Substitutions in a minibinder against a DUF5071 protein

The target was a DUF5071 domain-containing protein from Clostridiaceae.

Target sequence: MDSNILLNLSWNLSLDIQEEAICNIASIIDLNPKELLQPGSKEYWQNAAKVLFKLGYPKIREVIPGLLRWLQDINWPGSNIVMEVLGTIPKHVFIPYLEDAVIESLSEDDDIWIEGLSYFLEQFDLKESNFTSKEVYLALVKGSEFWK

Starting binder sequence: KLRRRIRESADDQLEMAAAEIENYEDEENKDKAKEFFEFILSLIEKLREGEGEDNEEFLKAFYRELREKRIEFYFGR

Modelled complex:
């Protein structure tokens, strides 16, 4: 992918340029969605997330773990759009990825990331039986107090 | 560490709001972005002045407040 095309995703450019860039990048044949994961400096992140949203599932399947890492700080640019992208994934496909991210966040003792991930507990109406690990479910329940 | 993370998140939102104010032509969206910008400034001032204690629960409350206001601004909730 031509790295110069990503430069037009900057939030410092006119809206017309930003919107044209989103559409052009989303139309690239053989686009590597990994190049849209938090690219460059933060000025590009929000519009990169919009490109990923436009691509949607299943095209974004290979970047689901990276999208979940983007929620390590739910105040990061684009994180709200990332939540919407992940919400378009079939529930049964998404849950194993979510569980892996929670396991990783627990191993790193990252409470803020777990609080962000807990958004999906209510969004997908997840129960203990949806997870292979009770610890993952309990961590999400604890983190969900952030949202109440 | 948590205080720095929260301050950096607020700074990011300040930059985003400033860009949206400059780029939006719609008066209503500009006004909303300006209100959000000023809210973030007031939150940063509270954090700098040390209002409340430098404890984890207090800092997480700041983080939640910033997060909730950002959702309200972008999603209209």
């Amino acid at each position: 992918m031509d790295s110069n095309i990503l430069l037009n995703l900057s939030w410092n450019l006119s809206l017309d340029i930003q919107e044209e860039a989103i559409c052009n990048i989303a139309s690239i044949i053989d686009l590597n969605p990994k190049e849209l994961l938090q690219p460059g400096s933060k000025e590009y992140w929000q519009n990169a997330a919009k490109v990923l949203f436009k691509l949607g599932y299943p095209k974004i399947r290979e970047v689901i773990p990276g999208l979940l890492r983007w929620l390590q700080d739910i105040n990061w640019p684009g994180s709200n759009i990332v939540m919407e992208v992940l919400g378009t994934i079939p529930k049964h496909v998404f849950i194993p990825y979510l569980e892996d991210a929670v396991i990783e966040s627990l191993s790193e003792d990252d409470d803020i990331w777990i609080e962000g991930l807990s958004y999906f507990l209510e969004q997908f109406d997840l129960k203990e039986s949806n997870f292979t690990s009770k610890e993952v479910y309990l961590a999400l329940v604890k983190g969900s107090e952030f949202w109440k | 560490k948590l205080r720095r993370r929260i301050r950096e998140s607020a700074d990011d939102q300040l930059e985003m709001a400033a860009a949206e104010i400059e780029n939006y032509e719609d008066e209503e969206n500009k006004d909303k972005a300006k209100e959000f910008f000023e809210f973030i400034l007031s939150l940063i001032e509270k954090l700098r002045e040390g209002e409340g204690e430098d404890n984890e629960e207090f800092l997480k409350a700041f983080y939640r407040e910033l997060r909730e206001k950002r959702i309200e601004f972008y999603f209209g909730r």

Every structure and binding outcome we will discuss was computed, and none was measured in an experiment.

Scoring of R70→L against the target placed the first mutant level in predicted binding with the running best, our starting design. The arginine, on the binder's third helix, had hydrogen-bonded to target S79, N80 and the I74 backbone. Leucine's side chain cannot do that, but the mutant could not be placed reliably, so the tie went unexplained. R70 stayed.

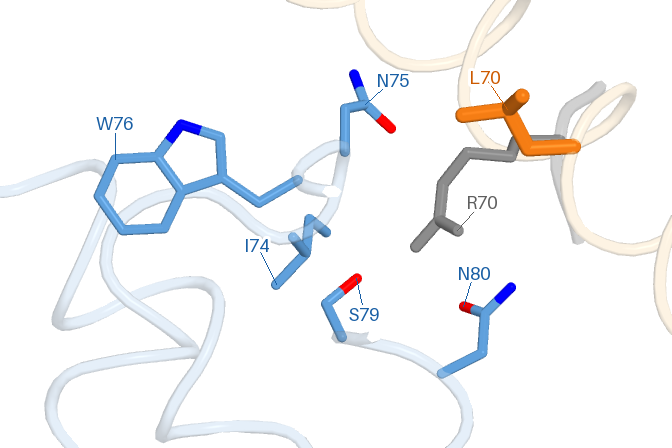
R70→L near target I74, N75, S79 and N80, with the old side chain gray, the new one orange and target residues blue. Each close-up shows one of several predicted models, with close polar atoms joined by dashes; only those that persist from model to model count as bonds in the text.

With R5→H + Y24→F + R67→D, the binder likely ranked below the running best. Binder R5 had formed a salt bridge with target D110, loop residue Y24 had rested on target L15, and R67 had lain against target I74, N75 and F146. The new complex was too uncertain to read, and no single substitution could be blamed.

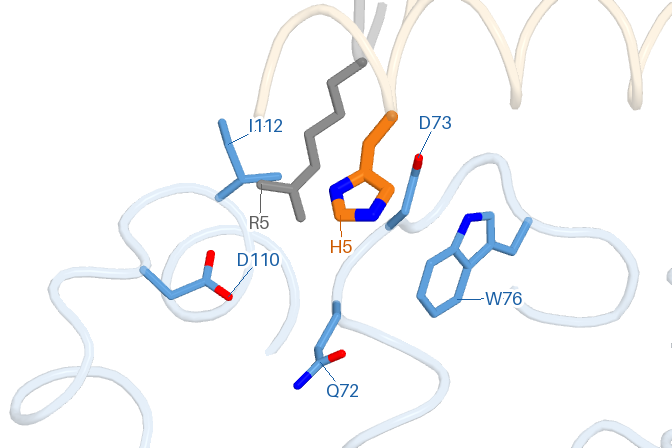
R5→H near target Q72, D110 and I112.

With R5→S + N23→E in place, the binder was predicted to underperform the running best. Both positions lay on its first helix, where N23 had hydrogen-bonded to the target backbone at W11 and L13. No dependable structure emerged, but serine could not have kept the salt bridge to target D110, and glutamate lacks asparagine's hydrogen-bond donor.

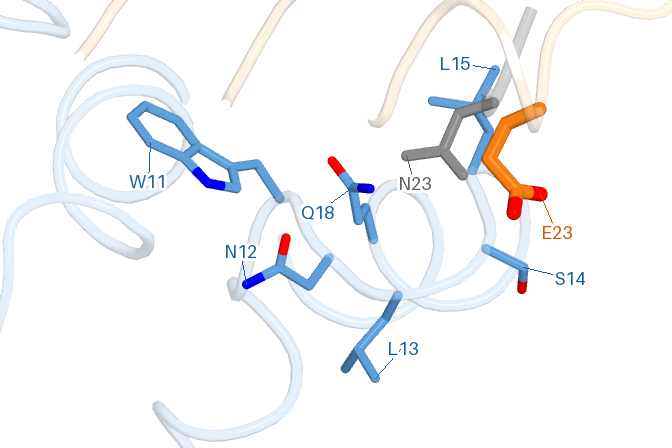
N23→E near target W11, L13 and L15.

Scoring of N23→D alone also put predicted binding below the running best. Aspartate is about the size of asparagine, but trades the amide for a negative charge. Although the binding geometry was unresolved, we can infer that the target backbone around W11 and L13 preferred a neutral partner able to donate hydrogen bonds.

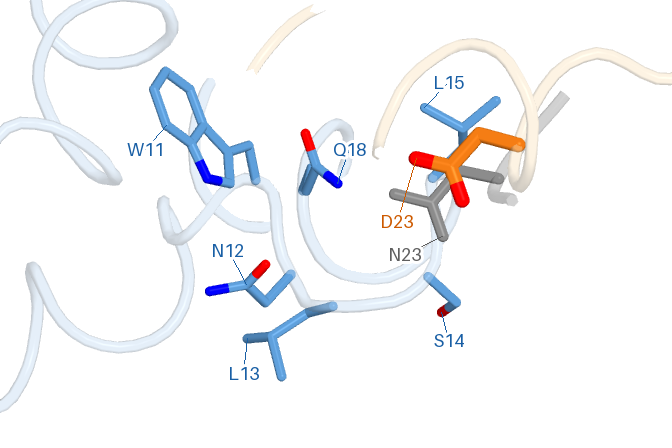
N23→D near target W11, N12 and L13.

With D12→R, the mutant likely ranked below the running best as a binder. The first-helix aspartate had touched target P77 and formed a salt bridge with target K42. Arginine presumably turned that attraction into repulsion, though there was no trustworthy structure to confirm it.

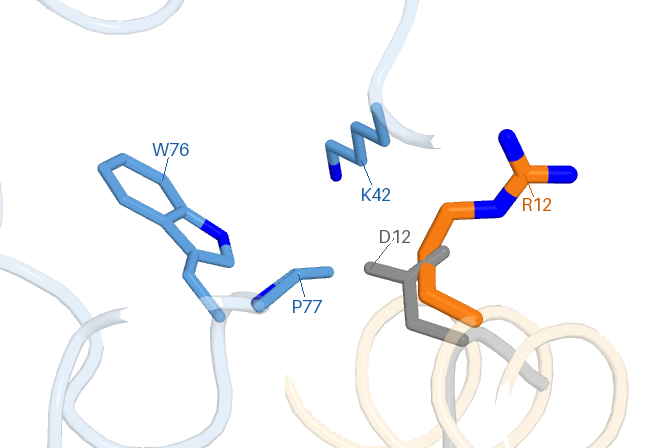
D12→R near target K42, W76 and P77.

With N23→Q in place, the binder was expected to match the running best, which stayed unchanged. Glutamine kept the hydrogen bonds to the backbone of target W11 and L13, along with the packing against L15. The amide apparently mattered more than the length of the side chain.

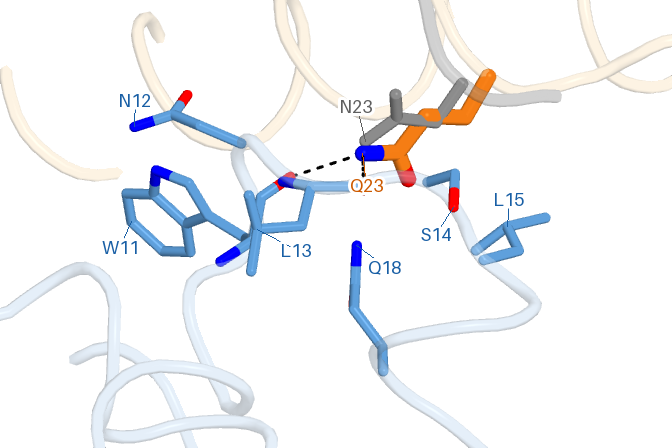
N23→Q near target W11, L13 and L15.

Scoring of R67→K left modelled binding level with the running best, and the substitution was not kept. On the third helix, lysine still met target I74 but exchanged N75 and F146 for W147, while binder R5 lost its hydrogen bond to the target Q72 backbone. Either long, positive side chain seemed to serve.

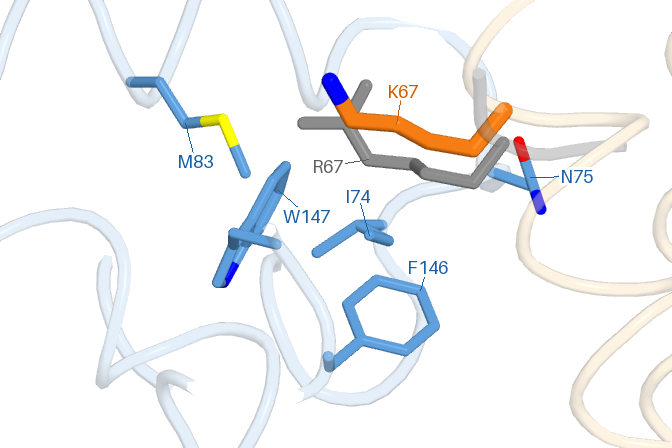
R67→K near target I74, F146 and W147.

With E15→D + K60→R + I71→Q, the binder likely ranked alongside the running best. Position 15 still only grazed target W11. R60 kept the salt bridge to target D111 and added one to E115, while Q71 traded packing on target W147 for a hydrogen bond to N80. Binder R70, however, lost its bonds to target I74 and S79. Gains and losses may have cancelled, and nothing was carried forward.

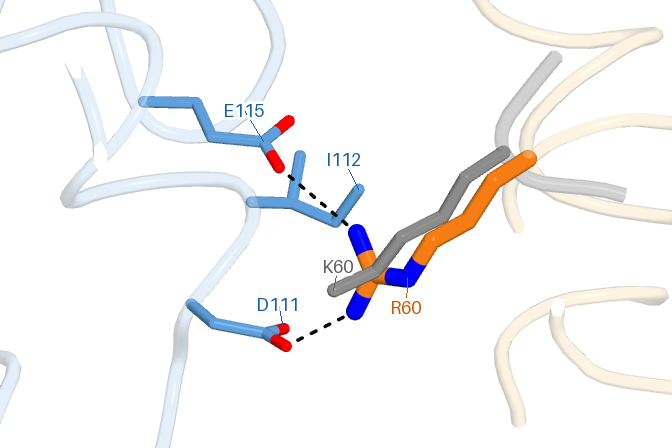
K60→R near target D111, I112 and E115.

With M16→Q in place, the binder was predicted to outperform the running best, and it took over that role. The first-helix methionine had rested against target W11 and P77. Glutamine gave up P77 but held W11 and hydrogen-bonded to target Q46, suggesting that this spot rewarded a polar tip on a side chain still able to pack.

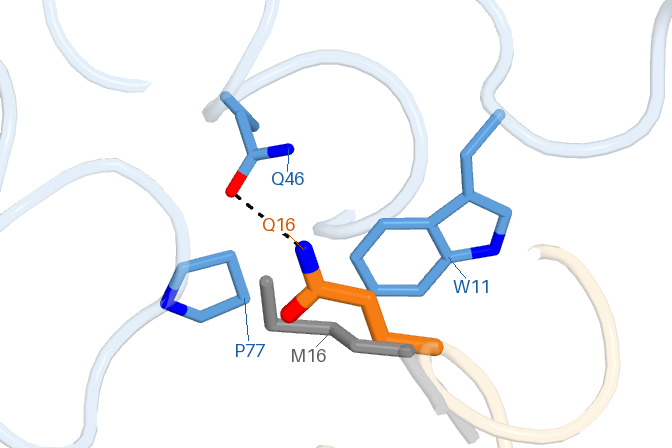
M16→Q near target W11, Q46 and P77.

Scoring of A19→I placed expected binding below the new running best. The alanine sat on the first helix, directly against target W11. A bulkier, branched side chain may not have fitted there, although the mutant's placement was too uncertain to show a clash.

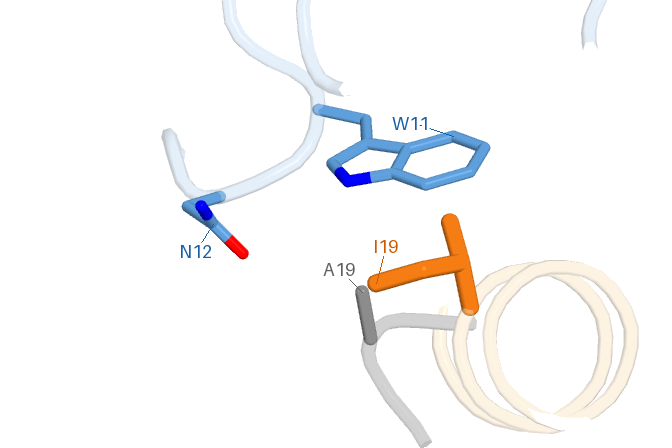
A19→I near target W11 and N12.

With A19→I + K60→T + R67→M, the binder likely ranked below the running best. In that design, K60 and R67 formed salt bridges with target D111 and E115 respectively, which neutral replacements could not preserve. No reliable complex emerged, and since A19→I had already hurt alone, the cost of losing those charges remained unclear.

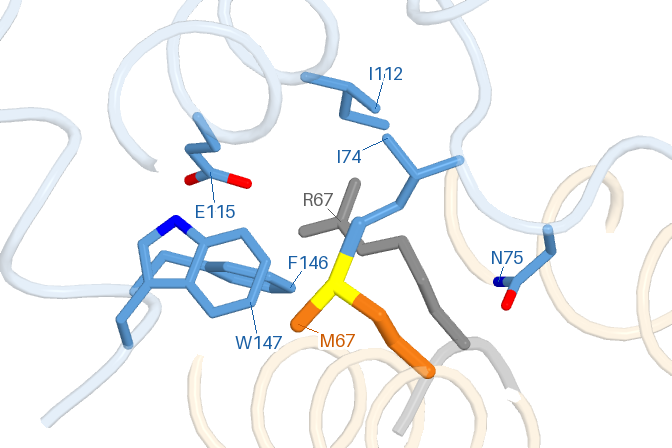
R67→M near target I74, E115 and F146.

With K60→Y + R67→F in place, the binder was predicted to outperform the running best by a wide margin, and both substitutions were kept. Y60 exchanged the salt bridge to target D111 for a hydrogen bond to E115 and packing against E115 and F146. F67 left target E115 and F146, settled against I74, M83 and W147, and bonded through its backbone to N75. Aromatic rings plausibly suited this largely hydrophobic patch, though neither could take sole credit. Elsewhere, binder Q16 lost its bond to target Q46, and binder N23 switched to the target N12 backbone.

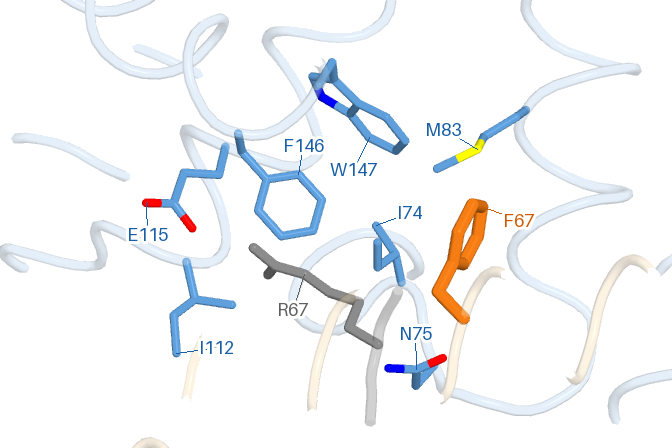
R67→F near target I74, M83 and W147.

Scoring of F67→L put predicted binding far below the running best. Leucine still touched target I74 and W147 and added packing on N75 and F146, but no longer reached M83. Hydrogen bonds from binder S9 and N23 also shifted. Being hydrophobic was apparently not enough, and the ring's reach or flat shape probably mattered.

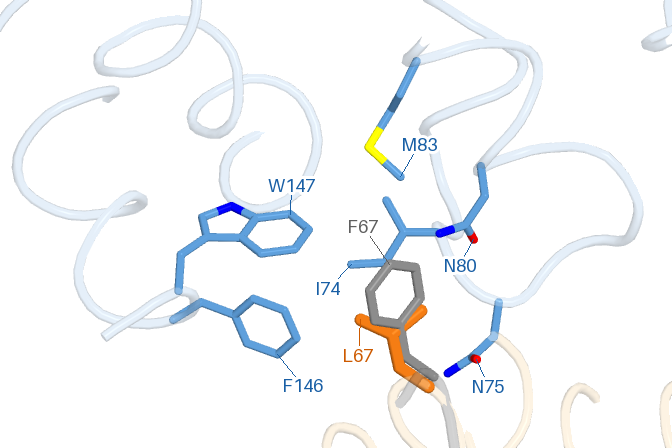
F67→L near target I74, M83, F146 and W147.

With Q13→N + N23→Q + F75→K, the binder likely ranked far above the running best, and replaced it. N13 and Q23 kept their hydrogen bonds to the target backbone at N75 and N12, with Q23 also reaching L15. In the binder's terminal loop, F75 had touched target N80 and I81, whereas K75 found no lasting partner. Binder Q16 regained target Q46, and binder R70 added a bond to the target W76 backbone. Since N23→Q had tied in an earlier background, the source of this large gain was not obvious.

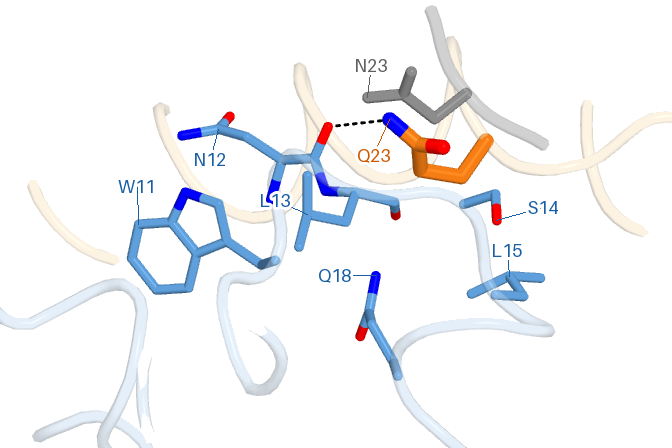
N23→Q near target N12, L13 and L15.

With Y60→H + Y74→I in place, the binder was expected to underperform the running best. Histidine kept the hydrogen bond to target E115 but packed against I112 instead of E115 and F146. Farther along the third helix, Y74 had leaned on target Q46, while isoleucine merely brushed N80. Binder R5 and Y63 also lost bonds to target Q72 and D73, and either substitution could have been responsible.

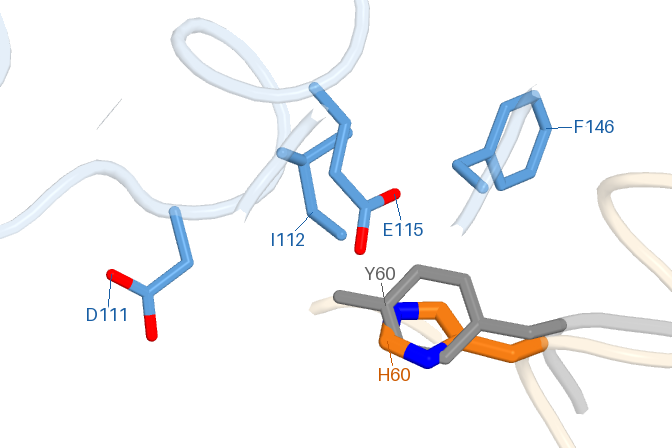
Y60→H near target I112, E115 and F146.

Scoring of E20→V + L66→F placed computed binding far below the running best. Binder E20 had only skimmed target Q46, and valine made no persistent contact. F66 lay against target N75, as leucine had. Binder R70 lost its bond to the target W76 backbone and Q23 changed backbone partners, but these contacts did not readily explain so large a drop.

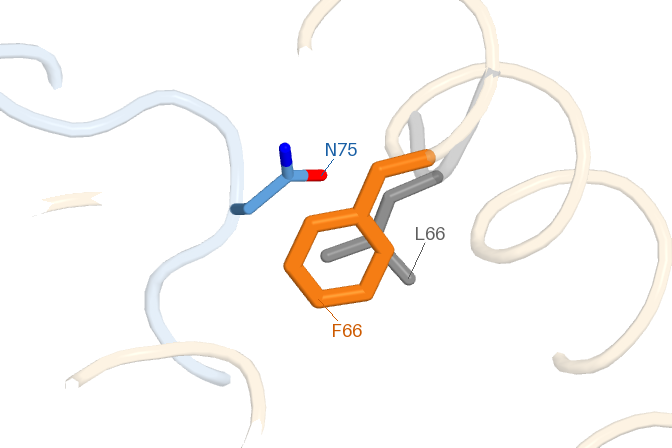
L66→F near target N75.

With A19→G + Y60→A, the binder likely ranked alongside the running best, which was retained. Glycine kept only faint contact with target W11, while alanine lost the bond to target E115 and scarcely reached F146. Binder Q23 gained packing on target L13. The tie suggested that the tyrosine's contacts were dispensable, at least in this combination.

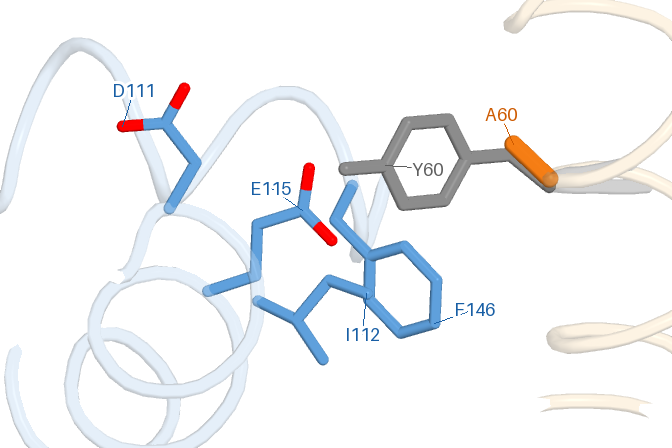
Y60→A near target E115 and F146.

With Q16→L in place, the binder was predicted to underperform the running best. Leucine preserved the packing on target W11 but could not hydrogen-bond to Q46. Contacts shifted elsewhere too, yet glutamine had now beaten both methionine and leucine, supporting a preference for a polar tip here.

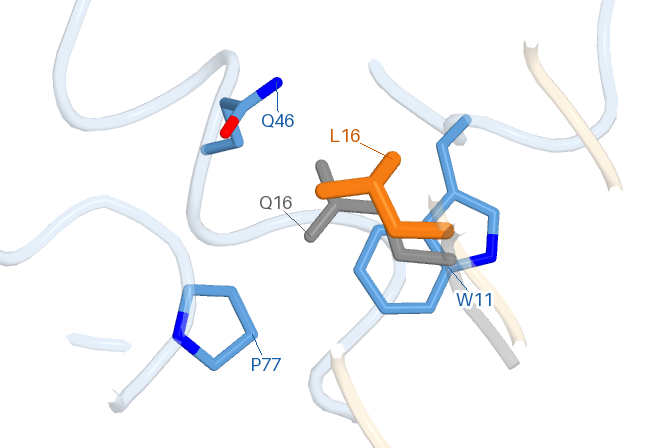
Q16→L near target W11, Q46 and P77.

The best design overall therefore carried Q13→N + M16→Q + N23→Q + K60→Y + R67→F + F75→K. It was predicted to bind far better than the starting design, and its interface was modelled with confidence.

Final binder sequence: KLRRRIRESADDNLEQAAAEIEQYEDEENKDKAKEFFEFILSLIEKLREGEGEDNEEFLYAFYRELFEKRIEFYKGR

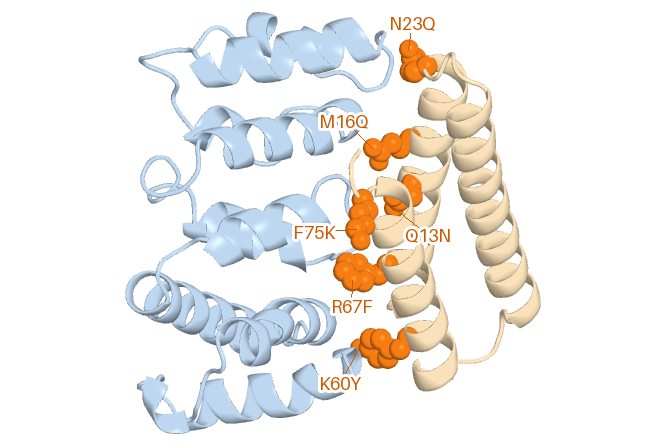
The whole final complex, with the target pale blue, the binder pale orange and side chains that differ from the start as orange spheres.

So what did this target want from a binder? On the first helix, the predictions favored an acidic residue at 12 facing target K42, glutamine at 16 beside target W11 and Q46, a small residue at 19, and a neutral amide at 23 to meet the target backbone. Binder R5 paired with target D110, although it was never changed alone.

On the third helix, they favored phenylalanine at 67 against target I74, M83 and W147. Binder Y63 and R70 supplied hydrogen bonds around the target's I74 loop, though the former was never varied and replacing the latter gave a tie. Position 60 appeared more forgiving. The changes to avoid, on these predictions, were a positive charge at 12, a hydrophobic residue at 16, branched bulk at 19, an acid at 23, leucine at 67, and the pairs Y60→H + Y74→I and E20→V + L66→F.